# Tuning a minibinder against an Achromobacter hydrolase

A tryptophan in a loop is the landmark of this site on an alpha/beta fold hydrolase from Achromobacter. One helix of a 72-residue minibinder lies against it, while a binder strand pairs with a target strand nearby. All structures and binding effects here are computed, not measured, and may be mistaken.

Target sequence: MSTRQPSGRAGGVTQLEALPLDGGETLAPVRLAWARYGPPPERARAVVLLLHGISGSHQALLAAEGEVHPDAGWASPWLGPGAALDTRDTCVLAPNALGSCFGSSAPIGAAASAFPDISIADGVRLQGEWLRAIGVERLDAVVGYSYGGYQAFQWAVAAPLPVGRVVALASAPR

Starting binder: SLDELLKSKKVRDFIDELLKEIVKDKTPTIYNGKPVKKARVVYIGPSIKDIPEDILKKLKEKGYKVTNFKDV

Co-folded model of the target and the binder:
């Protein structure tokens, strides 16, 4: 049994064969980078999806305790051992946004000008396929911040998996 | 702004209690895009008017209860 240090120990890149996009193009293959805090889904009391905002592929959830809180630690008040999302028994999964340059499929290098437009719905469908690929069949919650809040709304209207609750921490551009 | 709202202790405490409740309650309220009894979407933001109108319409058409921290 492991009380794991901050490690991206629980995480990786999931590659899927294809993702048809709302714009008509298809990404093939498609990659989704992600992290897990807490136990794997099969050993967790609850499974929660945390969706970050768009302003930084680097707004990772705060890793284990003792790590310096980065700028993107929007969830840090509620995530960690003994917190509301108690990583001792809650599985918290945090994908990087599709199109981000931090390990997910993204417009980089020579392909940048050809990278297709990606809708919020595309991202949510990808999240559903990714979750199934890693053995997740339901979520207790989807919690989204900023851009991730709009993805959370999309989960509510077209969830690819059963979800307990949706929490959207969102501020629309006015 | 959202960032300013999330600095508020009241808001952070509300989120804390909400998340604690969520991890205790295993009853699904959303299943394959279809709401079930007690479907809830919790919005925390400066104003419910900031929710895009088409999204709010879709949520209400599906029978979701949209809860705002400050109530509308």
């Amino acid at each position: 049994m492991s009380t794991r240090q901050p490690s991206g120990r629980a995480g990786g890149v999931t590659q899927l064969e294809a993702l048809p996009l709302d714009g008509g193009e298809t990404l093939a293959p498609v990659r989704l980078a992600w992290a897990r805090y807490g136990p794997p889904p099969e050993r967790a009391r609850a499974v929660v999806l945390l969706l970050h905002g768009i302003s930084g592929s680097h707004q990772a959830l705060l890793a284990a305790e003792g790590e310096v809180h980065p700028d993107a630690g929007w969830a840090s008040p509620w995530l960690g051992p003994g917190a509301a999302l108690d990583t001792r028994d809650t599985c918290v999964l945090a994908p990087n946004a599709l199109g981000s340059c931090f390990g997910s499929s993204a417009p980089i290098g020579a392909a940048a000008s050809a990278f297709p437009d990606i809708s919020i719905a595309d991202g949510v469908r990808l999240q559903g396929e990714w979750l199934r690929a890693i053995g997740v069949e339901r979520l207790d919650a989807v919690v989204g911040y900023s851009y991730g809040g709009y993805q959370a709304f999309q989960w509510a209207v077209a969830a690819p998996l059963p979800v307990g609750r949706v929490v959207a921490l969102a501020s629309a551009p006015r | 702004s959202l960032d300013e709202l999330l600095k508020s202790k009241k808001v952070r405490d509300f989120i804390d209690e909400l998340l604690k409740e969520i991890v205790k309650d295993k009853t699904p309220t959303i299943y394959n895009g279809k709401p079930v009894k007690k479907a809830r979407v919790v919005y925390i933001g400066p104003s419910i008017k900031d929710i895009p109108e088409d999204i709010l319409k879709k949520l209400k058409e599906k029978g979701y209860k949209v809860t705002n921290f400050k109530d509308v």

Each mutant is compared with the parent sequence, the best design up to that point. Mutations always refer to the binder.

## The second helix and the following loop

The first mutant combines R12Q, D16K and V23I in the second helix, where Arg12 and Asp16 rest against the target's Trp78 and Val23 against its Ala46. The trio is predicted to weaken binding. Gln12 still touches Trp78 but loses the backbone hydrogen bond, Lys16 moves to the target's Ala84, and Ile23 adds contact with its Arg45. A looser hold on the tryptophan may be responsible, though no mutation is isolated.

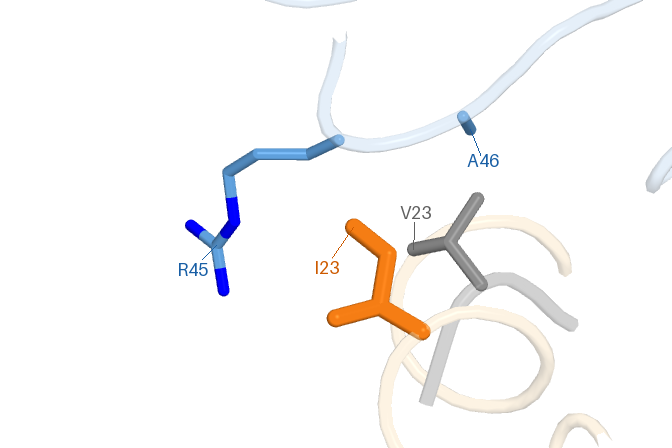
V23I near target Arg45 and Ala46, with the old binder overlaid on the new pose: old side chain gray, new one orange, target residues blue. In every panel, a dashed line is a polar contact in that particular model; the discussion ignores those that don't recur across predictions.

Y31D replaces a loop tyrosine that leans on the target's Pro162. It is predicted to strengthen binding and enters the parent sequence. Asp31 has no lasting partner, so contacts do not explain the gain. Negative charge may suit a loop running near the target's Arg138 and Arg165.

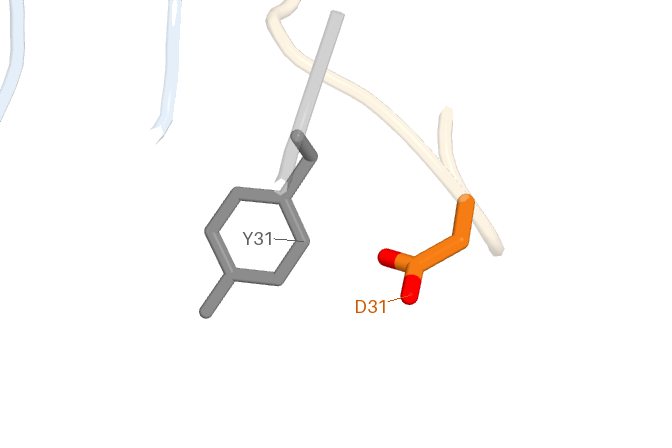
Y31D, old binder overlaid on the new pose, with no target residue close enough to draw.

K24N alters a second-helix lysine with no regular target contact. Predicted binding is essentially unchanged, and the parent sequence stays. Asn24 only grazes the target's Arg45, suggesting a peripheral position, although binder Lys26 loses its salt bridge and Thr27 its contacts.

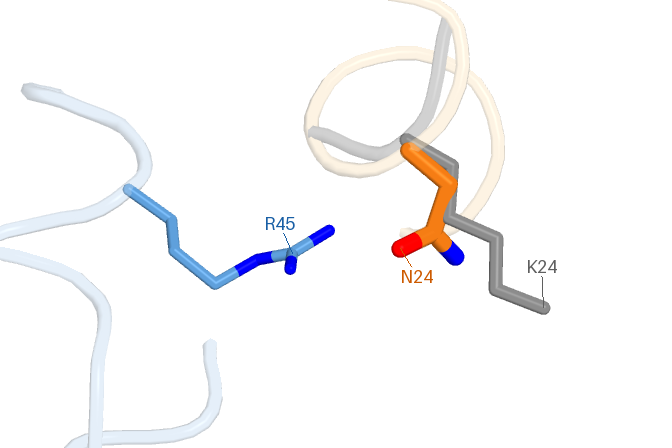
K24N beside target Arg45.

In the same helix, L18M changes the leucine covering the target's Val167. This is predicted to weaken binding. Met18 keeps that contact, but the salt bridge from binder Glu21 to target Arg165 disappears. Branched leucine may seat the helix better than flexible methionine.

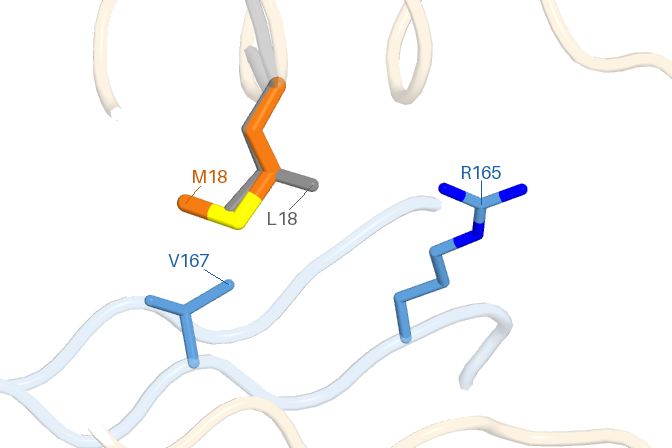
L18M with target Arg165 and Val167.

K26Y replaces a loop lysine that forms a salt bridge with the target's Asp140 and a hydrogen bond to its Arg45 backbone, close to the like-charged Arg138. Binding is predicted to weaken sharply. Tyr26 merely brushes Arg138 and Asp140. Because K24N lost the salt bridge harmlessly, the missing hydrogen bond or an ill-fitting ring may matter more.

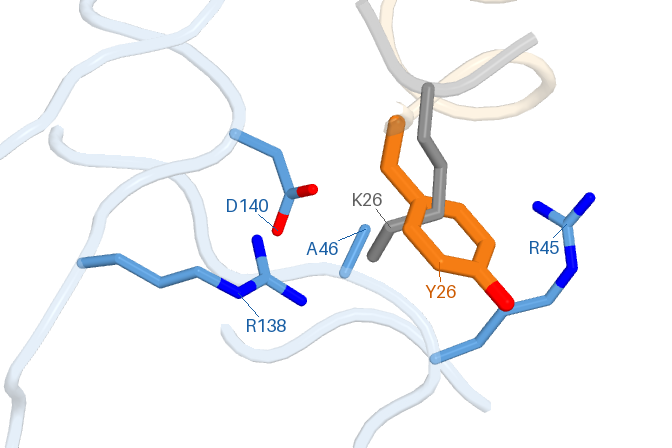
K26Y among target Arg45, Ala46, Arg138 and Asp140.

K38R swaps one positive loop residue for another where the lysine has no consistent partner. The swap is predicted to weaken binding. Arg38 finds no partner either, and binder Thr27 and Thr29 lose contacts, so any effect is probably indirect.

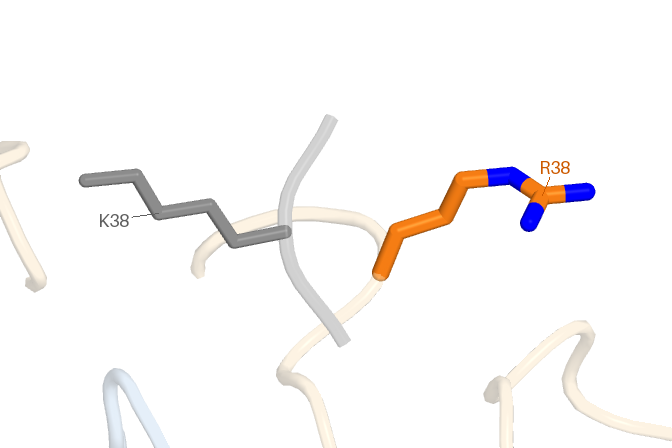
K38R, old binder overlaid on the new pose, with no target residue within drawing range.

## The central strand and the flanking helices

I15Q, T29V and K62I arrive together. Ile15, in the second helix, touches the target's Trp78; loop residue Thr29 meets its Arg138, Pro162 and Val163; and Lys62, in the third helix, lies on its Val157. The combination is predicted to weaken binding greatly. The complex cannot be modelled reliably, so new contacts are unknown. Polar glutamine beside the tryptophan is one untested suspect.

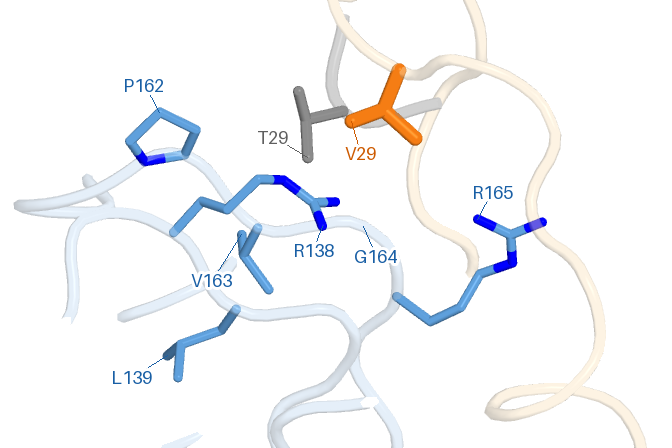
T29V with target residues including Arg138, Pro162 and Val163.

On the binder's strand, Y43H changes a tyrosine that contacts the target's Phe153 and Ala170 and hydrogen-bonds to the Ala170 backbone. Weaker binding is predicted. His43 retains Phe153 but lets go of Ala170, probably because the smaller ring cannot span both.

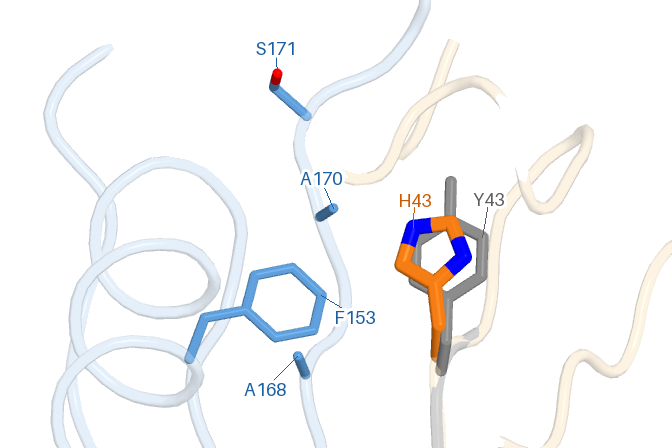
Y43H with target Phe153, Ala168, Ala170 and Ser171.

D3E lengthens a first-helix aspartate that hydrogen-bonds to the target's Tyr145. It makes no appreciable difference to predicted binding and is not kept. Glu3 only skims Tyr145, so that bond appears dispensable, at least while the charge remains.

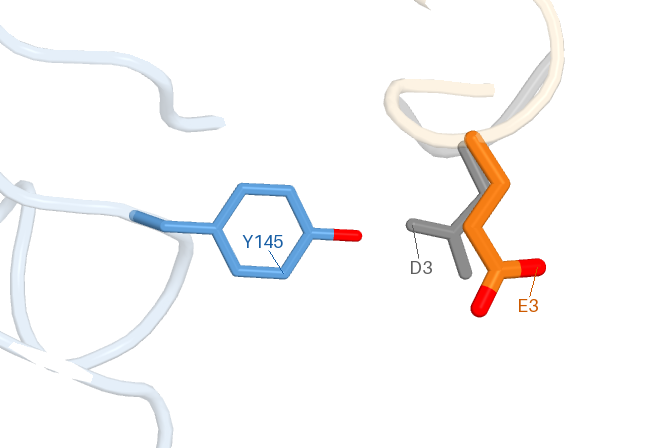
D3E beside target Tyr145.

The next mutant carries E21R, A39V and Y43F. Glu21, in the second helix, forms a salt bridge with the target's Arg165, loop residue Ala39 bonds to that arginine through its backbone, and Tyr43 bridges Phe153 and Ala170. Together they are predicted to weaken binding severely. Arg21 and Val39 disengage, while Phe43 keeps both neighbors but lacks the hydrogen-bonding hydroxyl. Repulsion between the arginines plausibly contributes, but the effects cannot be separated.

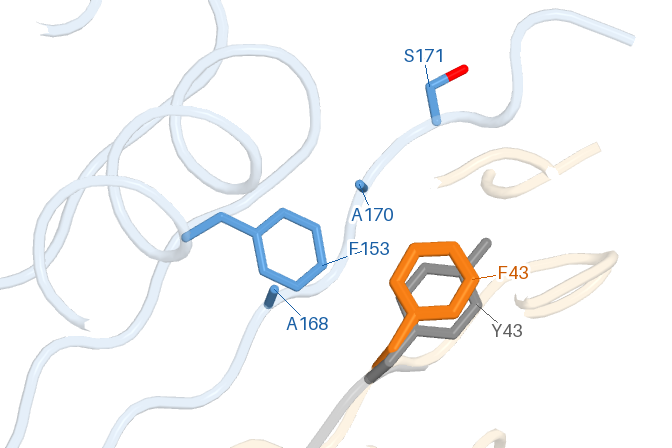
Y43F with target Phe153, Ala168, Ala170 and Ser171.

L2N, K20I and K26H affect the first helix, second helix and following loop. Leu2 nestles among the target's Tyr145, Ser146, Leu169 and Ala170, Lys20 touches its Ala84, and Lys26 pairs with its Asp140. This set is predicted to weaken binding substantially. Asn2 hydrogen-bonds to the Ala170 and Ala172 backbones but abandons Tyr145 and Leu169. Ile20 stays on Ala84, and His26 trades the salt bridge for a hydrogen bond. The new polar bonds may not repay the lost hydrophobic cover.

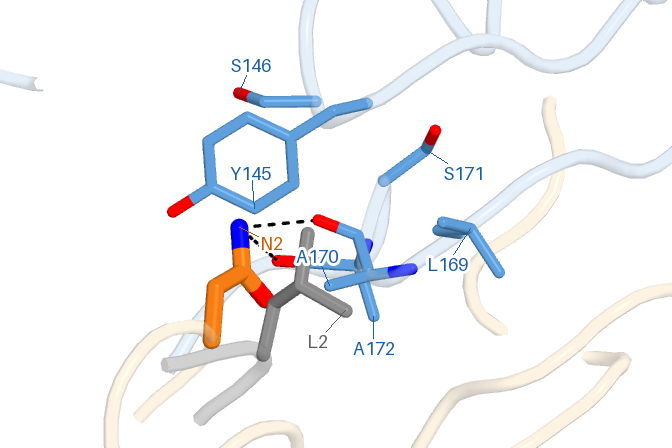
L2N with target residues including Tyr145, Leu169, Ala170 and Ala172.

Another mutant joins L2I and L6I, at first-helix leucines that both touch the target's Tyr145, with Y43F at the Ala170-bonded tyrosine. It is predicted to weaken binding. Both isoleucines keep Tyr145, but Ile2 no longer reaches Ser146 or Ala170, and Phe43 again lacks its hydrogen bond. Either loss could count, as could isoleucine's lower helix preference.

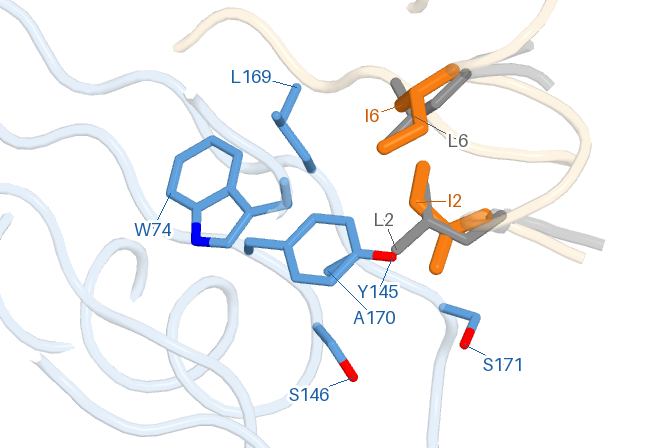
L2I and L6I with target residues including Tyr145, Leu169 and Ala170.

## Around the target's Arg165, Tyr145 and Val157

T27Y, R40E and Y64I come as a group. Loop residue Thr27 rests on the target's Gly164 and Arg165, strand residue Arg40 hydrogen-bonds to the Gly164 and Val166 backbones, and loop residue Tyr64 just reaches its Ala156. The group is predicted to strengthen binding, and all three join the parent sequence. Tyr27 adds a hydrogen bond to Arg165, Glu40 forms a salt bridge with it while staying paired with Val166, and Ile64 remains marginal. Better complementarity to the arginine is the likely reason, though no single mutation can be credited.

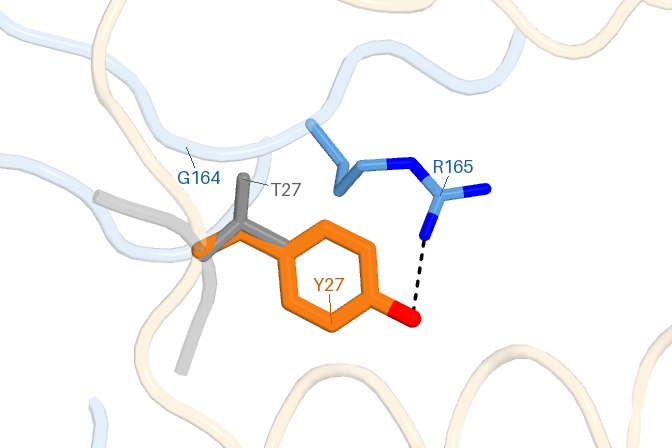
T27Y against target Gly164 and Arg165.

D3N removes the charge from the aspartate bonded to the target's Tyr145. Binding is predicted to weaken. Asn3 preserves the hydrogen bond, so contacts give no explanation. Since glutamate was tolerated in an earlier parent sequence, negative charge seems to matter more than the bond.

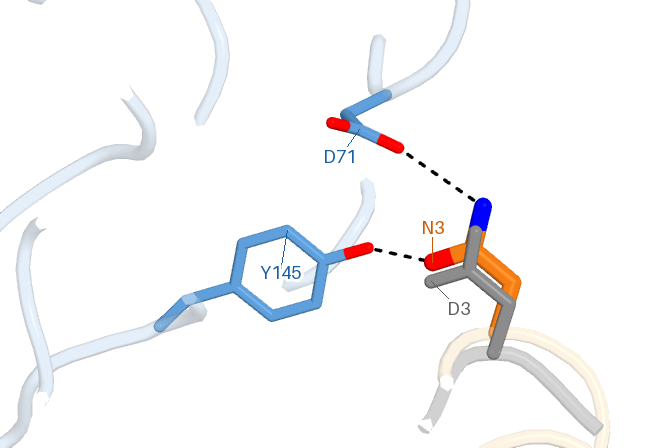
D3N with target Asp71 and Tyr145.

K58E reverses the charge of a third-helix lysine lying on the target's Val157. The reversal is predicted to strengthen binding and is kept. Glu58 maintains that contact, binder Lys62 gains a hydrogen bond to the Val157 backbone, and binder Ile51 reaches the target's Tyr150. Glutamate may steady the helix by attracting Lys62, one turn away.

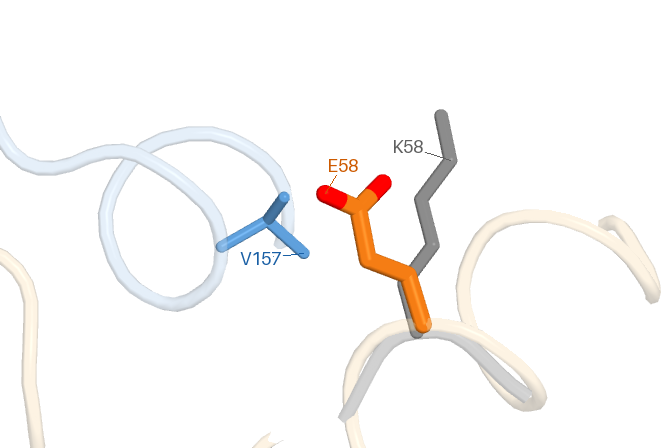
K58E against target Val157.

## What the target wants

The best design carries T27Y, Y31D, R40E, K58E and Y64I. It is predicted to bind far more strongly than the starting binder, with a confidently modelled interface.

Final binder: SLDELLKSKKVRDFIDELLKEIVKDKYPTIDNGKPVKKAEVVYIGPSIKDIPEDILKELKEKGIKVTNFKDV

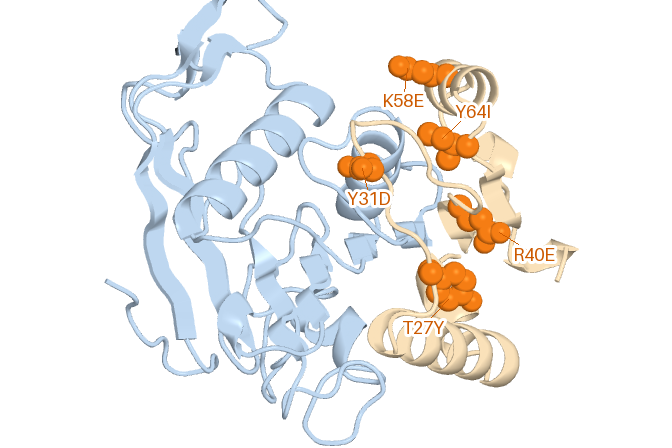
The final complex, target pale blue and binder pale orange, with side chains changed from the start as orange spheres.

The predictions favor a binder strand, residues 40 to 44, paired with the target's Val166 to Ala170, with Tyr43 supplying both a ring for Phe153 and a hydroxyl for Ala170. They favor hydrophobic cover on either side: binder Leu2 and Leu6 on Tyr145, Ile15 and Leu19 on Trp78, Leu18 on Val167, and Ile55 and Leu59 on Phe153. Some of these assignments rest only on modelled contacts or combined mutations.

Around the target's Arg165, the predictions favor acidic and hydrogen-bonding partners, such as binder Glu40 and Tyr27 together. They also favor acids at binder positions 3, 31 and 58, even without a salt bridge to the target. They argue against tyrosine at 26, histidine at 43, methionine at 18 and arginine at 38 and, more tentatively, against adding positive charge near Arg165 or polar side chains on the hydrophobic patches.